Target, a ribosomal subunit interface protein from Pseudomonadota: MKNLSILCKDFDLTDAIKLYATEKMSALDKYFPEAGAAASFNLRLGKVSNSHNSGKIFYAEVSIKTPEKNFGALVESEDIYAAIDQLKDDLAHNIAHYKDKEHTKNIRSARKFKEELHTVAE

Starting design, a 75-residue minibinder: MSRKEELERINWKALRQQLKELGDFTEEQLEAFRKLMREGFDNPPPGKPEPGQYADELHQELLEKGKKIVEELKQ

Structure prediction before any mutation:
Amino acid sequence: MKNLSILCKDFDLTDAIKLYATEKMSALDKYFPEAGAAASFNLRLGKVSNSHNSGKIFYAEVSIKTPEKNFGALVESEDIYAAIDQLKDDLAHNIAHYKDKEHTKNIRSARKFKEELHTVAE
Amino acid sequence: MSRKEELERINWKALRQQLKELGDFTEEQLEAFRKLMREGFDNPPPGKPEPGQYADELHQELLEKGKKIVEELKQ
């Protein structure tokens, strides 16, 4: 993965956490096969404020910028590895949902064109 | 792959590189460190059943052992 930046706040970004985040974000590269070099991932890791959210110590937030659309997710968890796991799953869901909406919109456009043609034939 | 196995693998990958930069450990010495890491993941501390709760502390402990060994050899 070449276009990943990681910013860490209020705890140490160890090499293990960096490698784990890199591997999990790299699992999303398959969704951007033609725009892989053009997609940029900005990952922010940190500690949650002391706002009485029991059991949630860490957050993980990502922004993915592509030529077509930006994606994002934010997760809070009691351990940073679990936060990164959930972040990857949330992003995968968001990307899949976007791709499904684009497919539906293309189908509607094709149907509307066919409807206009049939109106002329009537 | 289980979460325990995943975290052991990634933490070993990171620790191995750190040890190689720290000193001239042999492959046998590096394997001894890996056995210690696996033992730590197989015997989690009381009250921390999830590997993400103790992996970083285990990693740091083993890195500090490596630093102490290198320092002792320089005397």

The site on the target is mostly helical. Ala16, Ile17, Leu19, Tyr20, Tyr81 and Ala82 offer nonpolar and aromatic surface. With them come polar Thr14, basic Lys24 and the acidic residues Asp15, Glu23, Glu78, Asp79 and Asp85.

All structures and binding outcomes here are computed predictions, not measurements. Each mutant is made from, and compared with, the current lead, meaning the best design so far. At first this is the starting design, which has no reliable placement on the target. Substitutions are always in the binder.

## Mutant 1

Problem: What does Leu7Phe + Gly52Ala do, enlarging residues in helices 1 and 3 that have no defined contacts?

Solution: It gives a predicted loss. Neither design has a dependable pose, so contacts cannot explain the difference.

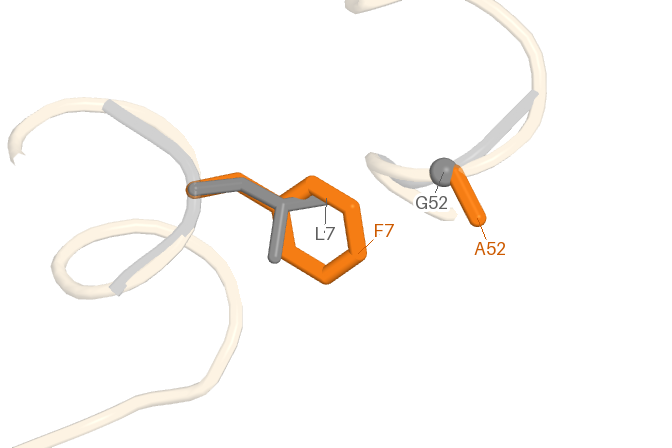
Leu7Phe + Gly52Ala in overlay, with no target residue near enough to draw; close-ups show old side chains in gray, new ones in orange and target residues in blue. Each close-up shows one of several predicted models, with close polar atoms joined by dashes; the text follows the consensus of the predictions, so the two can differ.

## Mutant 2

Problem: Lys13Leu + Gly52Arg removes a positive charge from helix 1 and adds one to helix 3, again with no known contacts. What follows?

Solution: A loss is predicted. The binder's placement stays uncertain, and neither substitution can be singled out.

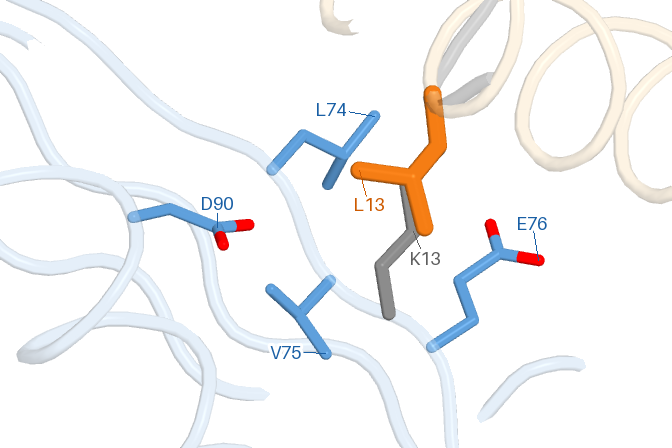
Lys13Leu, with the old binder laid onto the new pose, near target Leu74, Val75, Glu76 and Asp90.

## Mutant 3

Problem: What happens when Leu7Ala shortens a helix 1 side chain with no established target partner?

Solution: The result is a predicted loss, with no trustworthy pose to suggest a reason.

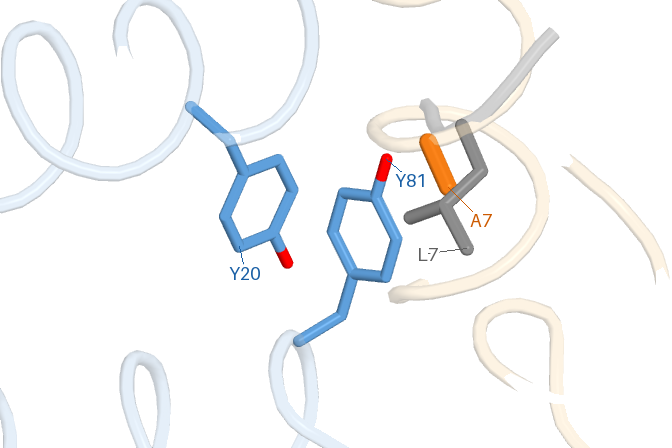
Leu7Ala with target Tyr20 and Tyr81.

## Mutant 4

Problem: Ala14Val + Gln29Glu adds nonpolar bulk to helix 1 and an acid to helix 2, where contacts are likewise undefined. How does it fare?

Solution: It brings a predicted gain, and both substitutions enter the current lead. The binder now has a defined pose, with Val14 resting against target Asp15 and Ala16, while Glu29 makes no consistent contact. Valine's added packing is a plausible cause, but neither change is tested alone.

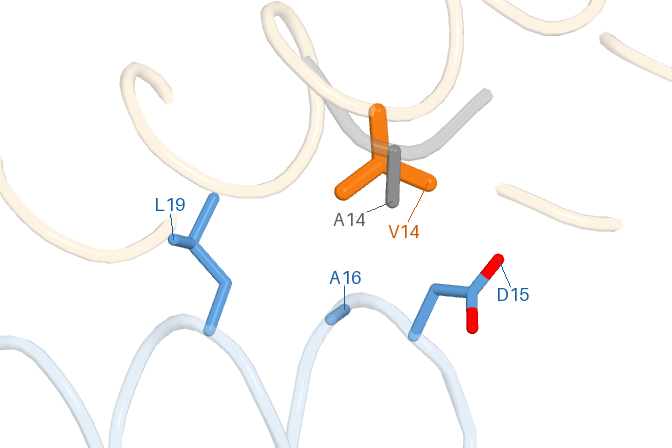
Ala14Val with target Asp15, Ala16 and Leu19.

## Mutant 5

Problem: In helix 1, Leu7 lies against target Tyr20 and Tyr81, and Ile10 against target Ala16, Leu19 and Glu23. What does Leu7Glu + Ile10Ala do?

Solution: It causes a large predicted loss, and the pose becomes uncertain. Burying a charge against aromatic rings while shrinking a neighboring side chain probably undermines the nonpolar contact, though the two effects cannot be separated.

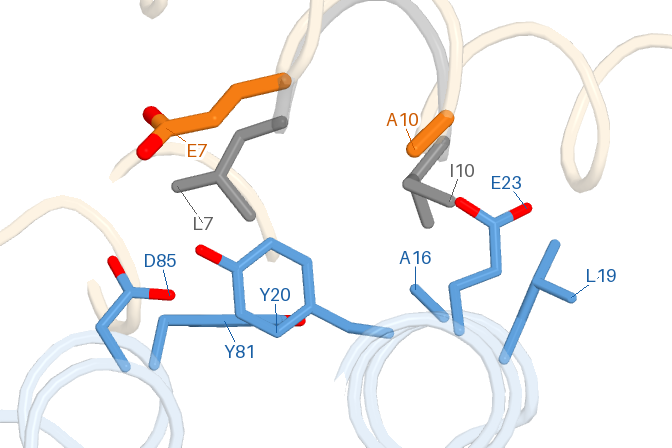
Leu7Glu + Ile10Ala, overlaid on the earlier pose, with target Ala16, Leu19, Tyr20, Glu23 and Tyr81.

## Mutant 6

Problem: Arg3 in helix 1 presses against target Ala82 and Asp85, forming a salt bridge with the latter. The binder's loop residue Glu50 grazes target Asp79. What comes of Arg3Met + Glu50Tyr?

Solution: A large loss is predicted, with no reliable docking. Methionine is long but uncharged, so the missing salt bridge is a likely factor. The new tyrosine may also contribute.

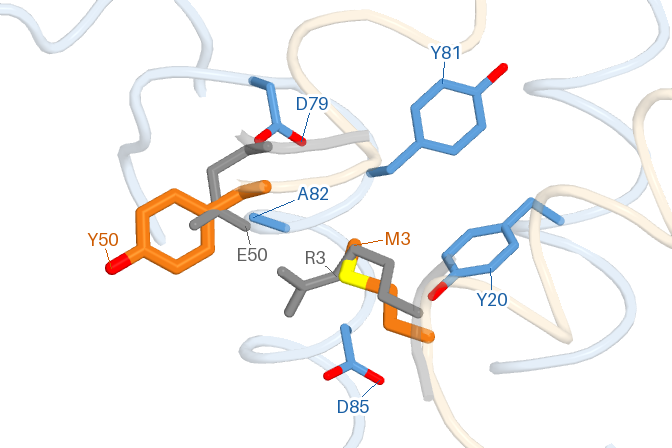
Arg3Met + Glu50Tyr with target Tyr20, Asp79, Tyr81, Ala82 and Asp85.

## Mutant 7

Problem: Arg3 pairs with target Asp85, while Asp56 in helix 3 touches and hydrogen-bonds to target Tyr81. How does Arg3Met + Asp56Met compare?

Solution: The predicted loss is large, and no clear pose remains. Methionine can reproduce neither polar interaction, so either substitution could be responsible.

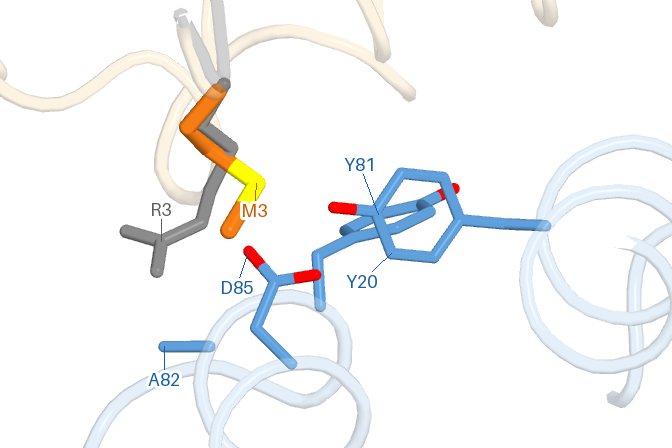
Arg3Met, overlaid on the earlier pose, with target Tyr20, Tyr81, Ala82 and Asp85.

## Mutant 8

Problem: Arg3Leu + Val14Lys replaces the partner of target Asp85 and the valine against target Asp15 and Ala16. What is the effect?

Solution: This mutant suffers a large predicted loss and cannot be placed with confidence. Leucine cannot form a salt bridge, and lysine may fit poorly against Ala16 despite the nearby acid. Their shares are unknown.

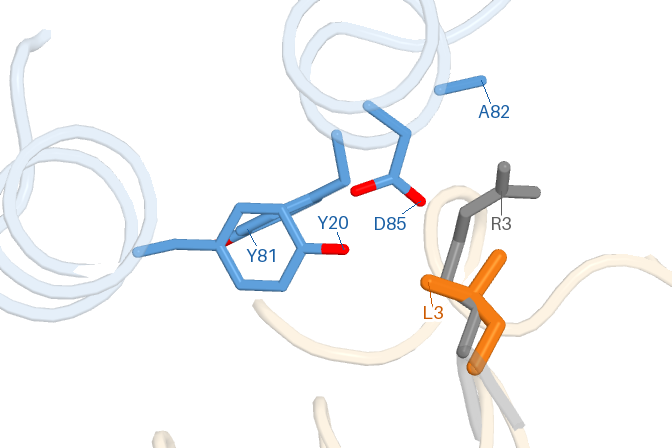
Arg3Leu, overlaid on the earlier pose, with target Tyr20, Tyr81, Ala82 and Asp85.

## Mutant 9

Problem: Lys13 in helix 1 leans on target Leu19. What happens with the nonpolar substitution Lys13Ile?

Solution: A large predicted loss follows, along with an uncertain pose. Lysine can lay its flexible carbon chain on a leucine while keeping its charge in water, and the shorter, branched isoleucine may lack that reach.

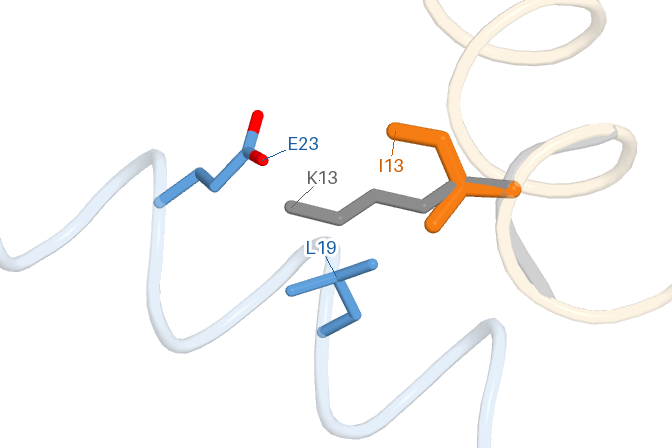
Lys13Ile, overlaid on the earlier pose, with target Leu19 and Glu23.

## Mutant 10

Problem: Thr26 sits in a binder loop without a lasting target contact. What does Thr26Ser change?

Solution: The prediction is essentially unchanged, and the current lead keeps threonine. Serine also stays clear of the target, so the lost methyl group seems to matter little.

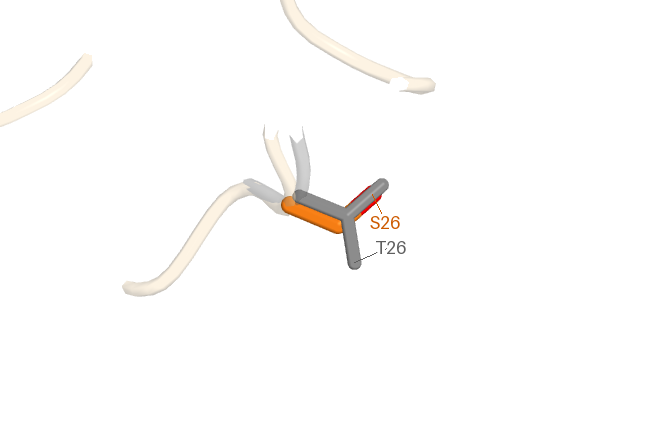
Thr26Ser, with no target residue near enough to draw.

## Mutant 11

Problem: Glu8 belongs to helix 1 but has no regular partner on the target. How does Glu8Leu fare?

Solution: A gain is predicted, and Leu8 joins the current lead. It has no regular partner either, so target contacts do not explain the result. Leucine may stabilize the helix or its packing within the binder.

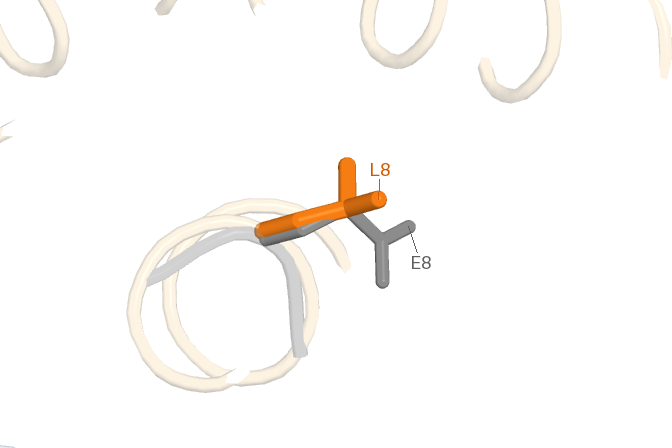
Glu8Leu, with no target residue within drawing range.

## Mutant 12

Problem: What if Lys13Thr puts a small polar residue where lysine meets target Leu19?

Solution: The outcome is a predicted loss. Thr13 does not keep the Leu19 contact. Like isoleucine, threonine is shorter than lysine and branches near the backbone, which may cost both reach and helix stability.

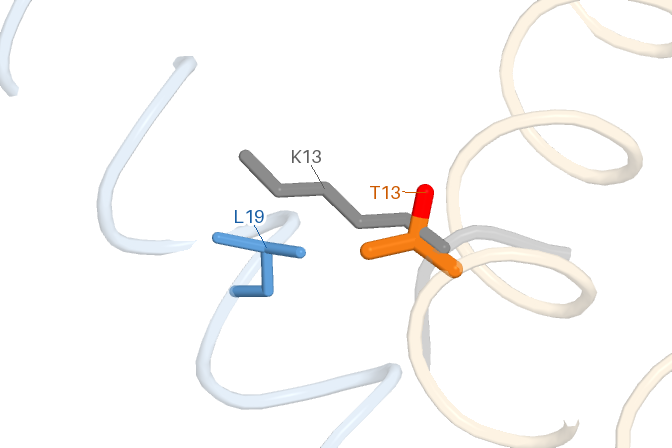
Lys13Thr with target Leu19.

## Mutant 13

Problem: Gly52 in helix 3 only brushes target Asp79 and Tyr81. What does Gly52Ala do by itself?

Solution: One added methyl group produces a large predicted loss and leaves the placement unresolved. Alanine usually suits helices, so the likely trouble is a lack of room where helix 3 approaches the target.

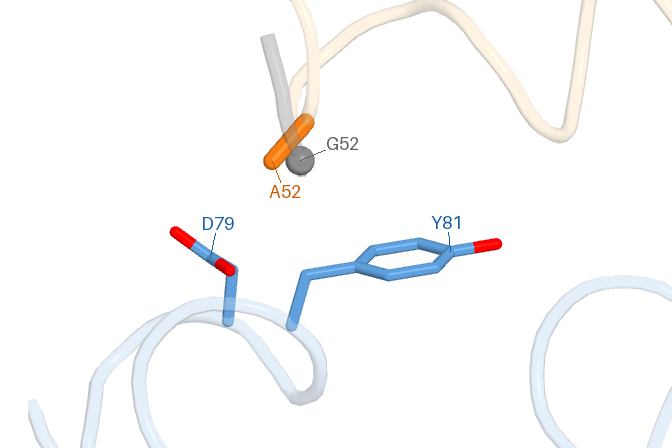
Gly52Ala with target Asp79 and Tyr81.

## Mutant 14

Problem: Asp56 sits against target Tyr81 and hydrogen-bonds to it. What follows from reversing its charge with Asp56Lys?

Solution: The prediction shows a large loss and no settled pose. Aspartate can accept a hydrogen bond from the tyrosine hydroxyl, whereas charged lysine cannot. That local fit appears to outweigh any attraction to the generally acidic site.

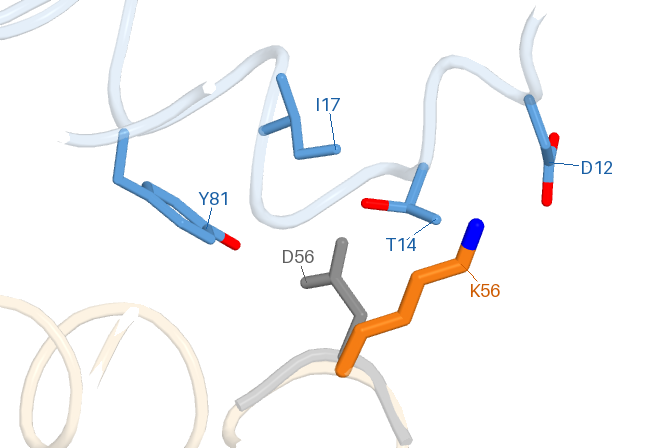
Asp56Lys with target Asp12, Thr14, Ile17 and Tyr81.

## Mutant 15

Problem: Leu8Glu + Leu30Phe restores the original glutamate and enlarges a helix 2 residue. Neither leucine consistently touches the target. What results?

Solution: There is a large predicted loss, and the docking becomes unreliable. The reversal undoes an earlier gain, but a previous lead held its pose with Glu8. Phe30 therefore probably adds harm, perhaps by disturbing the binder's fold.

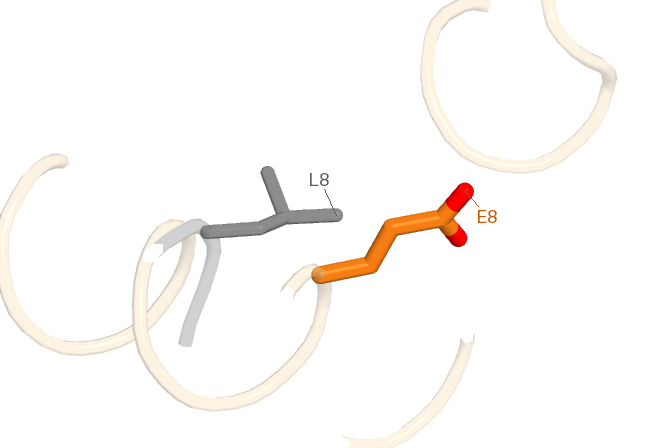
Leu8Glu, overlaid on the earlier pose, with no target residue near enough to draw.

## Mutant 16

Problem: In helix 3, Gly52 skims target Asp79 and Tyr81, and His59 lightly touches target Ala16. How does Gly52Pro + His59Phe do?

Solution: It takes a large predicted loss, with no dependable placement. Proline could crowd the target, as alanine may, or distort the backbone. The part played by Phe59 is unknown.

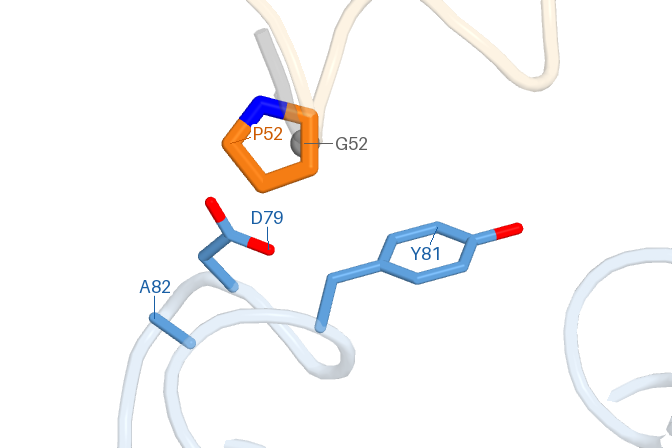
Gly52Pro, overlaid on the earlier pose, with target Asp79, Tyr81 and Ala82.

## Mutant 17

Problem: Arg3 contacts target Ala82 and pairs with target Asp85. What does Arg3Glu do alone?

Solution: A large loss is predicted, and the pose is no longer defined. Glutamate would face Asp85 with a like charge. Together with the methionine and leucine mutants, this suggests that the salt bridge is an anchor.

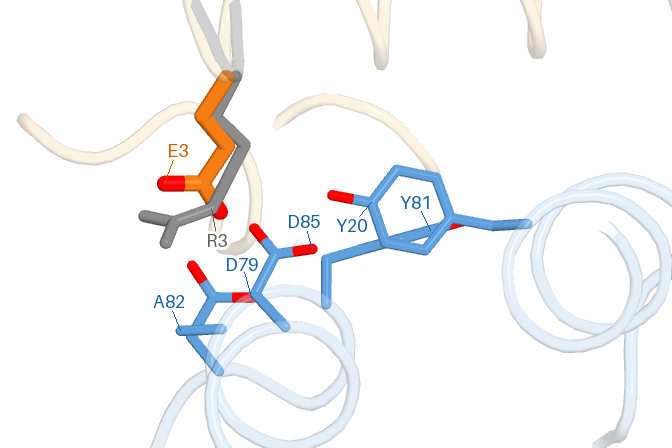
Arg3Glu, overlaid on the earlier pose, with target Tyr20, Asp79, Tyr81, Ala82 and Asp85.

## Mutant 18

Problem: Asn11 in helix 1 makes only glancing contact with target Ala16 and Tyr81. What comes of Asn11His?

Solution: It yields a large predicted gain and becomes the current lead. His11 rests on Ala16 and hydrogen-bonds to Tyr81, probably because its ring fills more space while remaining polar. Elsewhere, binder Asp56 gains a hydrogen bond to target Thr14. Binder Glu6 settles against target Tyr20, though it also nears the like charge of target Glu23.

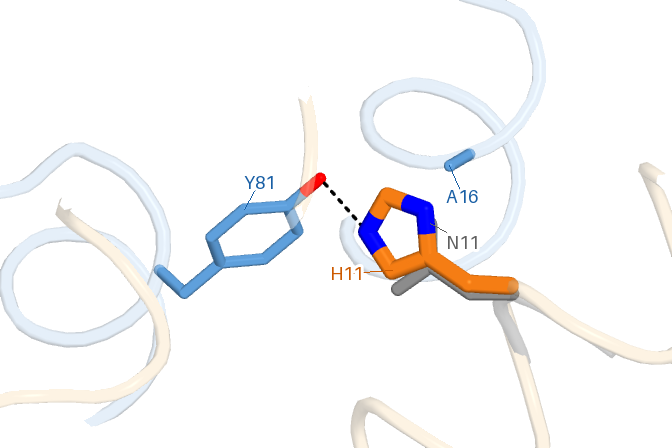
Asn11His with target Ala16 and Tyr81.

## Mutant 19

Problem: Glu6 in helix 1 lies on target Tyr20 and forms a salt bridge with target Lys24, close to the target acids Glu23 and Asp85. Binder Gly52 grazes target Asp79 and Tyr81. What does Glu6Asp + Gly52Tyr do?

Solution: The pair gives a large predicted loss. Asp6 keeps the Tyr20 and Lys24 contacts without the close like charges, and Tyr52 meets target Glu78 and Asp79. Binder Arg3, Ile10 and Lys13 also gain packing against target Tyr81, Glu23 and Leu19, respectively.

However, His11 loses its hydrogen bond to target Tyr81, and Asp56 loses both its bond to target Thr14 and its contact with target Ile17. The bulky tyrosine may shift the binder off these more valuable interactions, although Asp6 could share the responsibility.

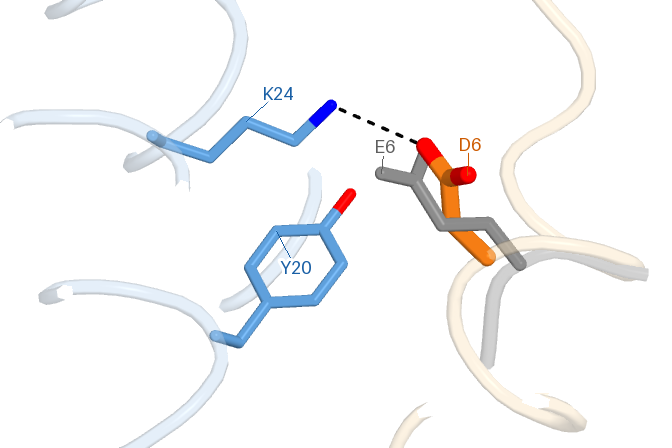
Glu6Asp with target Tyr20 and Lys24.

## The design and the site

The best design overall is mutant 18, carrying Glu8Leu + Asn11His + Ala14Val + Gln29Glu. It shows a large predicted gain over the start and a confidently modelled interface.

Its sequence: MSRKEELLRIHWKVLRQQLKELGDFTEEELEAFRKLMREGFDNPPPGKPEPGQYADELHQELLEKGKKIVEELKQ

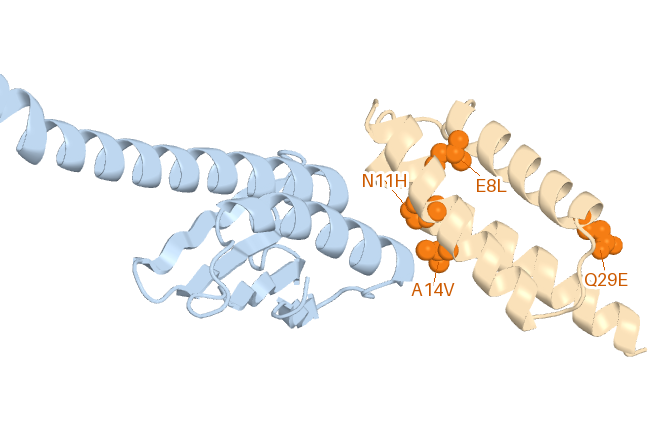
The whole final complex, with the target in pale blue, the binder in pale orange and side chains that differ from the start as orange spheres.

The predictions favor a binder helix with a nonpolar stripe: Leu7 against target Tyr20 and Tyr81, Ile10 against target Ala16, Leu19 and Tyr20, and Val14 against target Asp15 and Ala16. Complementary charges flank this stripe, with binder Arg3, Glu6 and Arg9 pairing with target Asp85, Lys24 and Glu23, respectively. Of these, the positive charge at position 3 has the most support.

Around target Tyr81, they favor side chains that both pack and hydrogen-bond, namely histidine at binder position 11 and aspartate at 56. Asp56 also reaches target Thr14 and Ile17, while binder Gln53 hydrogen-bonds to target Glu78. Away from the interface, leucine is preferred to glutamate at binder position 8.

The predictions argue against removing the charge of binder Arg3, reversing that of Asp56, or replacing Lys13 with a short branched residue, even though Lys13 is not among the final design's main contacts. Paired substitutions also caution against charging or thinning the nonpolar stripe. Position 52 is best left as glycine, since every mutant that places a side chain there shows a predicted loss.